The target was the DUF4911 domain-containing protein from Erysipelothrix.

Target sequence, possibly a single domain of the protein: MIQISSPLKRDFIKGLFEDYEVEGFVYTLEKEQGIKLIYSVNKPDQMDRAIRLFKDRIKESDLGRTLFFQVVEI

Starting nanobody (VHH), numbered sequentially along the chain: QVQLVETGGGLVQPGGSLRLSCTASGFISDDAVMTWYRQAPGKQRELVAVIFSLDNETNYTDSVRGRFTISRDNTKNMVYLQMNSLKPEDTAVYYCNVDYNESWGQGTQVTVSS

A model of the two together, with the target as the first chain:
């Protein structure tokens, strides 16, 4: 499971991962808790790469480039 | 539910310093995200600074970077905002939050005026 914590623009972040695939990774939103979004990934044995690509997707977006966020494995 | 009390605001001259404190009552998780926001009259509340409790990583909005420092005291459920080199545009009511609790505190007024 991946937890992303973002004080702002959580709906924007959710939109970035709808109908999205990168290097065969697909992210599924499982839960929202306050400022935290919980995702599962279809390749849980490659979690380090999955997290890297998750962060990169946000950082390459115009709005996401300005966001303060943290992504961790849970 | 977390209750938040902000203190330390006041009237200062440009170039002055203030240290804001935030007391959070209730349980704060080890992975809590602690934030400072501000709201000037007639403007939307804006994020100023963030500290992530997991690794103490911090970030700041560009207008305060290098002047403001967010910190925390794990033993006291306290969050701080050290504000140096204050400018008139820093005038606002300052609010803290923990994990974006829906109940905001009353905030603390910071006024920077010559």

All structures and effects on binding described here were predicted by computation, and none was measured in an experiment.

The first candidate changed the binder's Ser29 to Lys in CDR1, and predicted binding stayed about the same. Ser29 had only grazed target Lys36, and the longer lysine made a similarly faint contact with target Gln33. The position seemed to lie at the rim of the interface, where neither side chain contributed much. The starting sequence remained the working design.

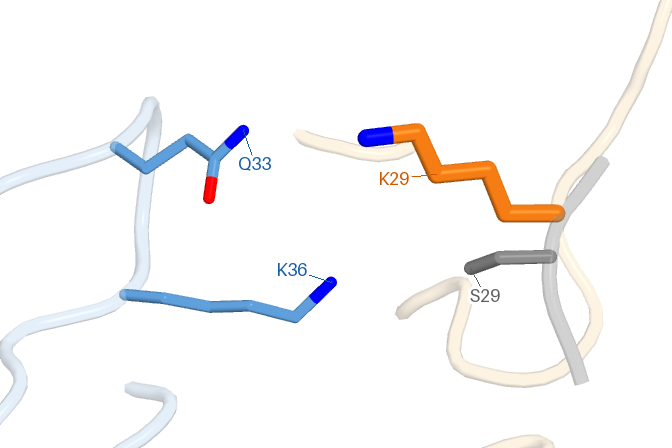
Ser29 to Lys near target Gln33 and Lys36, with the old side chain in gray, the new one in orange and target residues in blue. Here and below, any dashes link polar atoms that lie close in one sampled model; the text follows the consensus of the predictions, so the two can differ.

Mutating Phe52 to Asp in CDR2 was predicted to weaken binding. The phenyl ring had rested against target Phe69 and Gln70, whereas the aspartate could not be placed reliably. A likely cost was the exchange of a broad nonpolar surface for a small charged group that prefers to stay in water. Phe52 was kept.

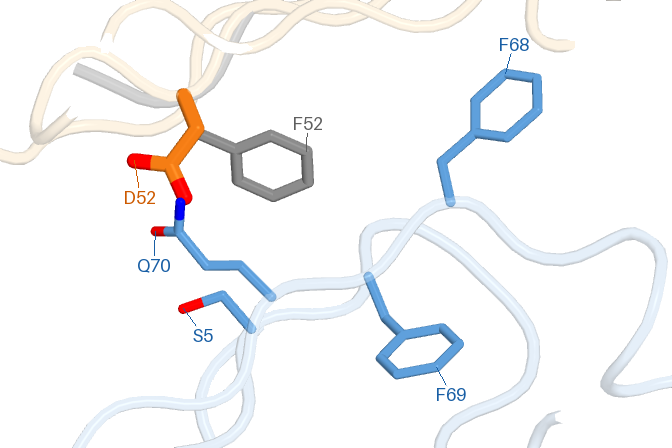
Phe52 to Asp, overlaid on the earlier pose, with target Ser5, Phe68, Phe69 and Gln70.

With Leu54 to Trp, also in CDR2, the modelled interface deteriorated. Leucine had packed against Val72 on a target strand, and the model gave no dependable position for tryptophan. Both residues are hydrophobic, so the large, rigid indole may simply have been the wrong shape for this spot. The mutation was dropped.

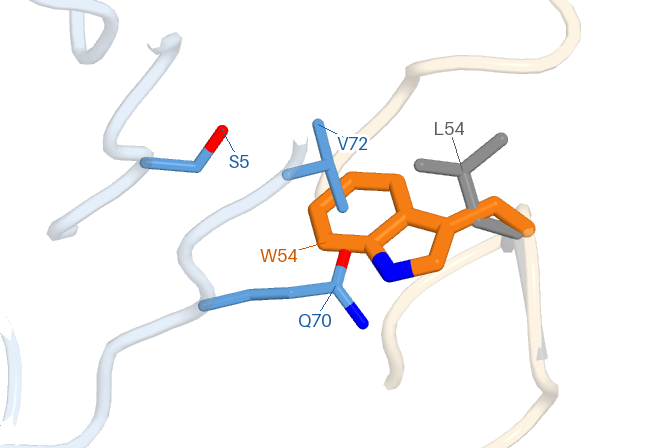
Leu54 to Trp, superimposed on the earlier pose, beside target Ser5, Gln70 and Val72.

Asp55 to Glu in CDR2 had an essentially neutral predicted effect. Aspartate had formed a hydrogen bond to target Gln70, while glutamate, one methylene longer, held no consistent contact. Elsewhere, binder Asp31 gained a backbone hydrogen bond to target Lys36, and binder Val50 and Phe52 picked up packing against target Pro7 and Ser5, respectively. These gains may have offset the lost bond, and the working design stayed as it was.

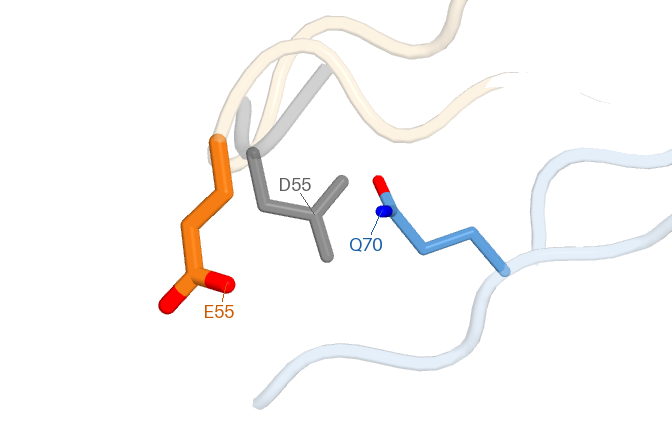
Asp55 to Glu, shown with target Gln70.

In CDR3, Tyr100 to Trp left predicted binding about where it had been. Tyrosine had lain against Ile35 in a target loop, but the placement of tryptophan was uncertain. The contacts therefore did not explain why the larger ring was tolerated, and the mutation was not carried forward.

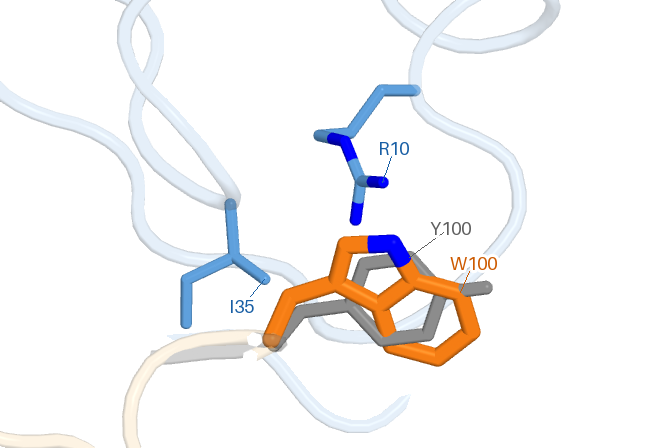
Tyr100 to Trp, with target Arg10 and Ile35.

The next candidate changed Phe52 to Asn, and the predicted effect was negative. No well-defined arrangement replaced the ring's packing on target Phe69 and Gln70. Asparagine is close to aspartate in size but neutral, so charge alone could not account for both results. Loss of the ring's fit was the more plausible common cause, and phenylalanine stayed.

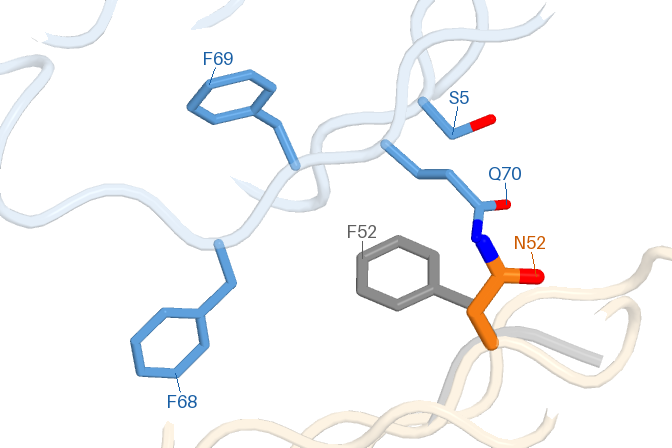
Phe52 to Asn, laid over the earlier pose, among target Ser5, Phe68, Phe69 and Gln70.

Changing Glu57 to Asn in CDR2 made no appreciable difference to predicted binding. Glutamate had just brushed target Gln70, and the shorter, neutral asparagine had no lasting contact with the target. There was apparently little to lose here in this design. Glu57 was retained.

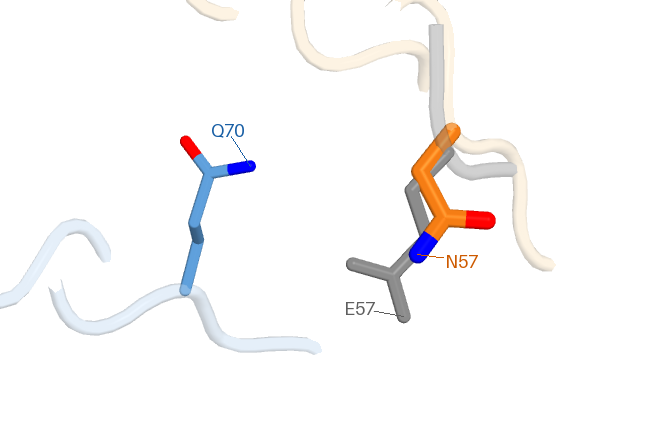
Glu57 to Asn, shown with target Gln70.

The modelled interface deteriorated on changing Asp99 to Tyr in CDR3. Aspartate had made only glancing contacts with target Gly34, Ile35 and Lys36, and tyrosine had no trustworthy pose. Light contact evidently did not mean that the position was free to change: the loop may have depended on the small size or the charge of aspartate. The candidate was set aside.

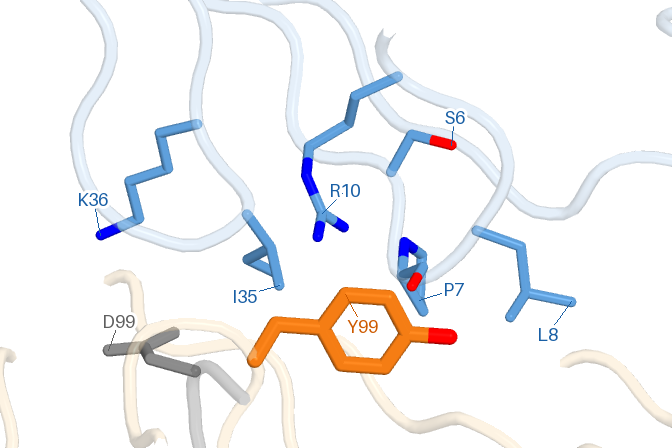
Asp99 to Tyr, overlaid on the earlier pose, with target residues including Pro7, Arg10, Ile35 and Lys36.

Val33 to Asp in CDR1 was predicted to weaken binding. Valine had made a nonpolar contact with target Ile35, and the aspartate's position was left unresolved. A carboxylate gives up favorable interactions with water when buried and gets little back from an isoleucine, which offered a reasonable explanation. Val33 remained in the working design.

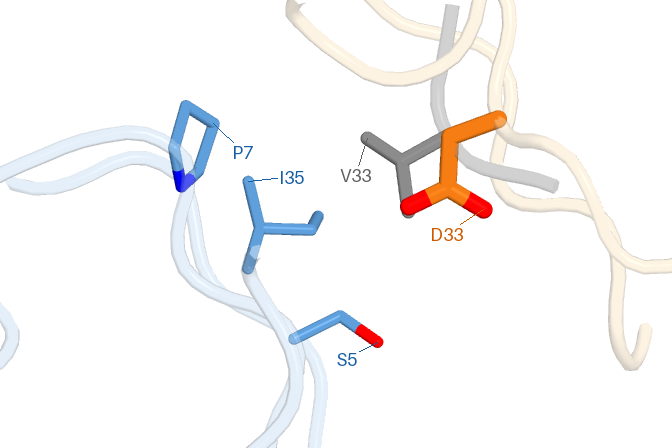
Val33 to Asp, with target Ser5, Pro7 and Ile35.

For Phe52 to Trp, the predicted effect was negative. Although tryptophan kept the position aromatic, it could not be located with confidence, unlike the phenyl ring on target Phe69 and Gln70. Together with the aspartate and asparagine results, this suggested that the site was selective for size and shape as well as nonpolar character. Phe52 was again kept.

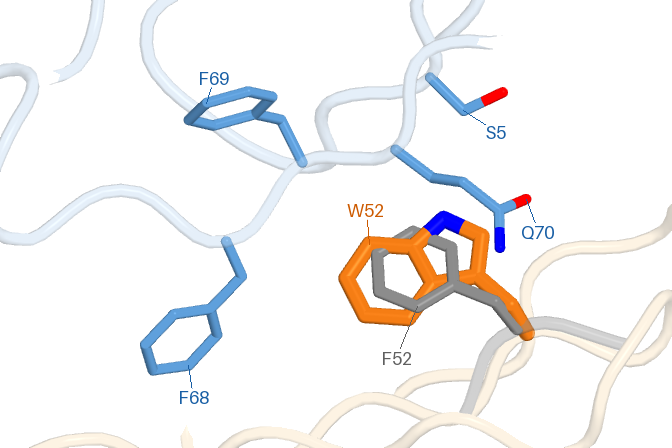
Phe52 to Trp, alongside target Ser5, Phe68, Phe69 and Gln70.

Predicted binding was largely unchanged by Tyr100 to Ile. The tyrosine's packing on target Ile35 disappeared, and isoleucine formed no persistent contact in its place. Since that loss cost so little, the aromatic contact was probably a minor contributor. The mutation was not adopted.

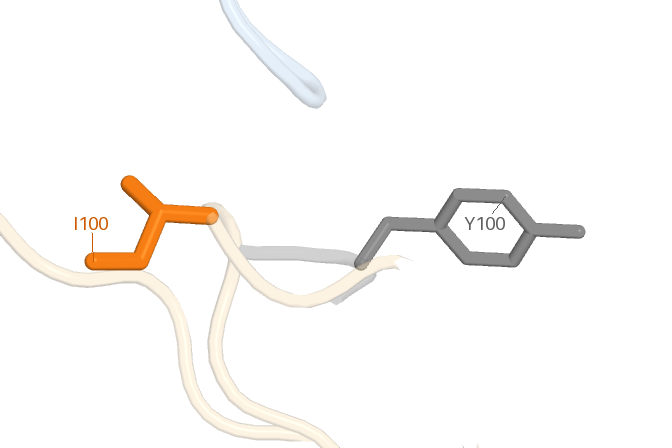
Tyr100 to Ile, with the old binder laid onto the new pose and no target residue near enough to draw.

With Leu54 to Arg, the modelled interface improved. Arginine packed on target Val72 as leucine had, presumably using its hydrocarbon stem while its charged tip stayed hydrated. Other binder residues also gained contacts: Asp31 made a backbone hydrogen bond to target Lys36, Phe52 reached target Ser5, and Glu57 formed a hydrogen bond to target Gln70. The benefit may thus have come from better seating of the loops as a whole, since arginine itself acquired no new partner. This candidate became the working design.

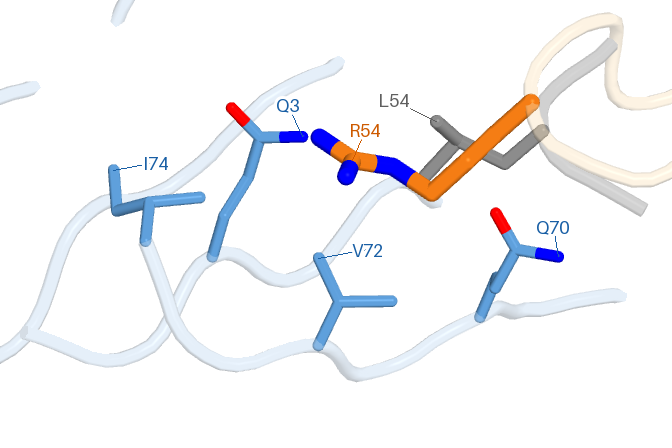
Leu54 to Arg, with target Gln3, Gln70, Val72 and Ile74.

From there, Arg54 to Asn was predicted to weaken binding. Arginine's contact with target Val72 gave way to an asparagine with no reliable placement. Across the residues tried, the position seemed to favor a flexible side chain with a good stretch of aliphatic carbon, which neither short, polar asparagine nor rigid tryptophan supplied. Arg54 stayed.

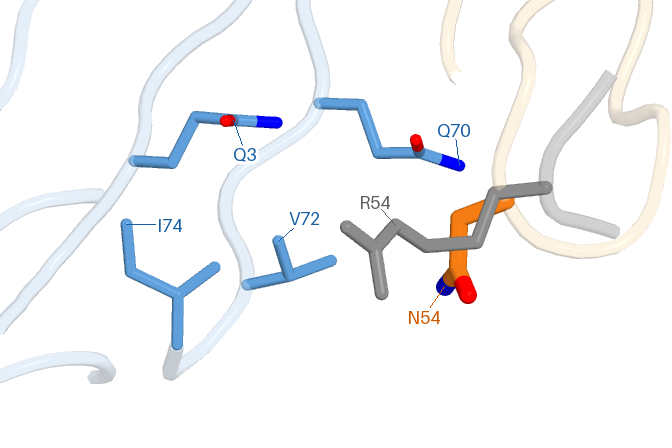
Arg54 to Asn, near target Gln3, Gln70, Val72 and Ile74.

Tyr100 to Asn was predicted to strengthen binding. Asparagine preserved the packing on target Ile35 and added a hydrogen bond to the backbone of target Pro7. Its compact amide may have suited these target loops by offering a polar group at a distance that tyrosine, tryptophan and isoleucine could not match. Asn100 joined Arg54 in the working design.

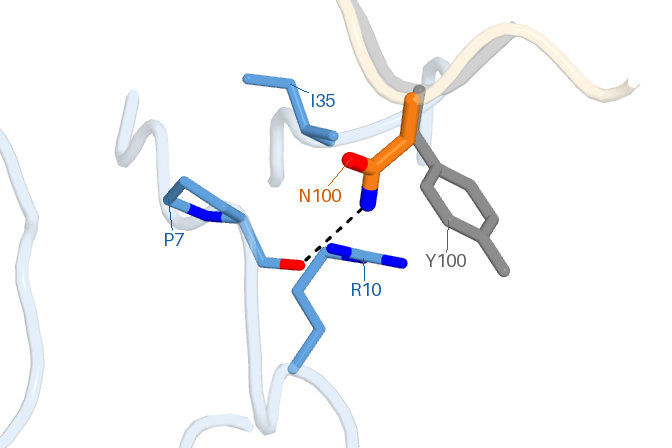
Tyr100 to Asn, with target Pro7, Arg10 and Ile35.

The modelled interface neither improved nor deteriorated appreciably with Asp55 to Asn. Both residues formed a hydrogen bond to target Gln70. A glutamine amide can pair with either a carboxylate or another amide, so the negative charge appeared dispensable. The working design kept Asp55.

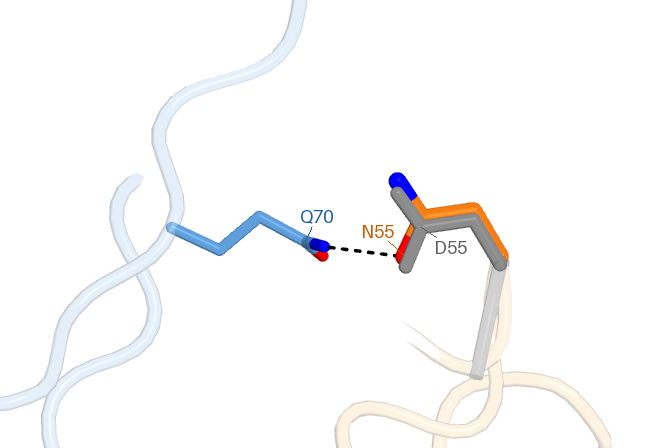
Asp55 to Asn, beside target Gln70.

For Ser53 to Leu in CDR2, the predicted effect was positive. Neither residue made sustained contact with the target, and the differences lay elsewhere. Binder Asp31 traded its salt bridge with target Lys36 for packing against that residue, and binder Asp99 settled against target Ile35. Binder Asn100 gained packing on target Gly34 but lost its hydrogen bond to the target's Pro7 backbone. Leucine may have acted indirectly through loop shape, although these mixed changes did not clearly explain the gain. Leu53 was carried forward with Arg54 and Asn100.

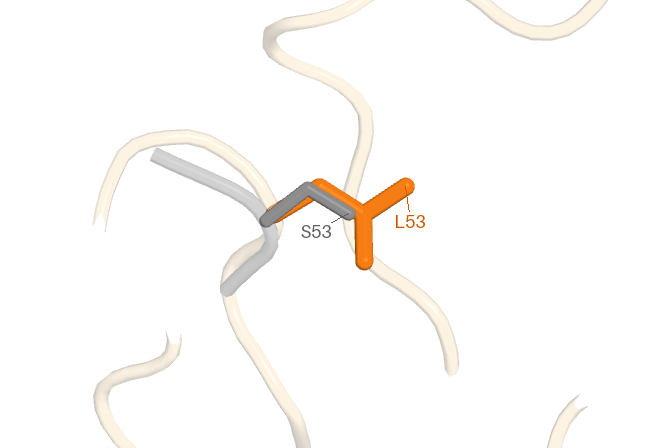
Ser53 to Leu, with no target residue close enough to be shown.

Changing Asp31 to Lys in CDR1 was predicted to weaken binding greatly. Aspartate had formed a hydrogen bond to target Gln3 and engaged target Lys36 through both packing and a backbone hydrogen bond. The new lysine could not be positioned with any certainty. Reversing the charge next to Lys36 probably introduced repulsion while disrupting those polar contacts, and the mutation was discarded.

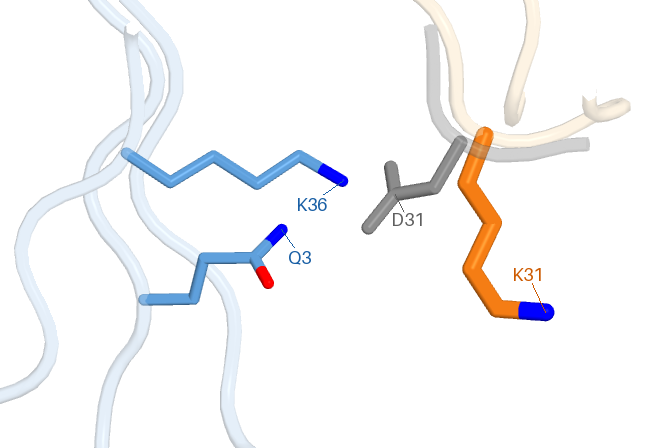
Asp31 to Lys, with target Gln3 and Lys36.

Asp55 to Tyr had a negative predicted effect. The hydrogen bond to target Gln70 was replaced by packing on target Val72. Binder Arg54 gained a backbone hydrogen bond to target Gln70, while binder Asn100 recovered its bond to the target's Pro7 backbone and lost its packing on Gly34. These exchanges gave no clear reason for the decline. Glutamate had earlier lost the Gln70 bond without a net penalty, so the ring's bulk was a possible cause. Asp55 was retained.

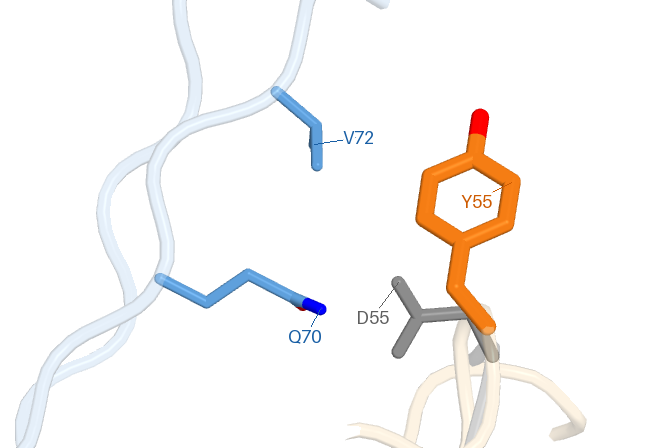
Asp55 to Tyr, near target Gln70 and Val72.

With Asp99 to Leu, the modelled interface deteriorated sharply. Aspartate had been packing on target Ile35, and no dependable pose emerged for leucine. A hydrophobic residue might seem a natural neighbor for isoleucine, yet both leucine and tyrosine fared worse here. That pointed to a need for aspartate's compact, charged side chain, perhaps to support the loop or to complement nearby target Lys36. The working design was left unchanged.

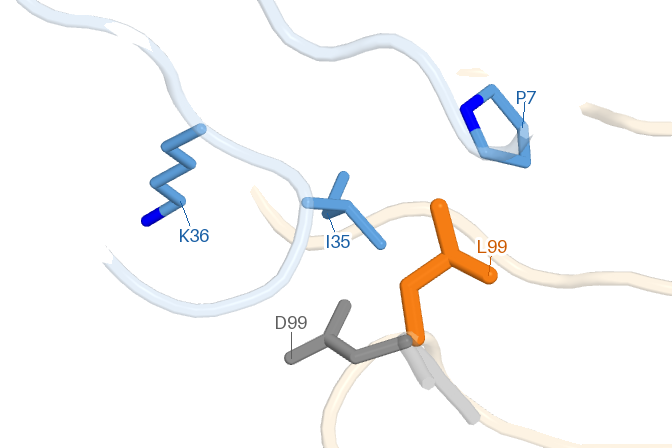
Asp99 to Leu, with target Pro7, Ile35 and Lys36.

The best design overall combined Ser53 to Leu, Leu54 to Arg and Tyr100 to Asn. Its predicted binding was far better than that of the starting nanobody, with moderate confidence in the modelled interface.

Final sequence: QVQLVETGGGLVQPGGSLRLSCTASGFISDDAVMTWYRQAPGKQRELVAVIFLRDNETNYTDSVRGRFTISRDNTKNMVYLQMNSLKPEDTAVYYCNVDNNESWGQGTQVTVSS

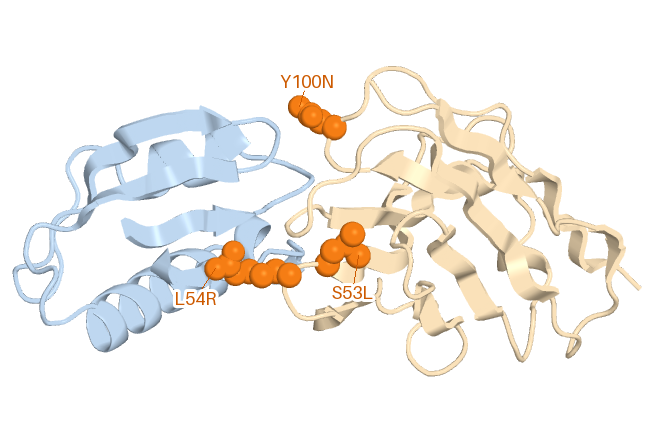
The whole final complex, with the target in pale blue, the binder in pale orange and the side chains that differ from the start as orange spheres.

Taken together, the predictions favored a binder with closely fitted nonpolar contacts and compact polar residues beside them. Phe52 covered target Ser5, Phe69 and Gln70, and Val33 met target Ile35. Binder Thr35, Val50, Asn59 and framework Leu47 together added packing across target Pro7, Leu8 and Phe68, though no mutation tested them. Around the target stretch from Gly34 to Lys36, the preferred binder residues were aspartate at 31 and 99 and asparagine at 100.

In CDR2, the predictions favored arginine at 54 against target Val72 and leucine at 53, whose benefit appeared indirect. Binder Asp55 and Glu57 supplied hydrogen bonds to target Gln70, and both positions tolerated the similar polar residues tried. The changes most strongly disfavored were a positive charge at 31 and leucine at 99. The predictions also argued against a carboxylate at 33, short polar side chains at 52 or 54, and extra aromatic bulk at 52, 54, 55 or 99.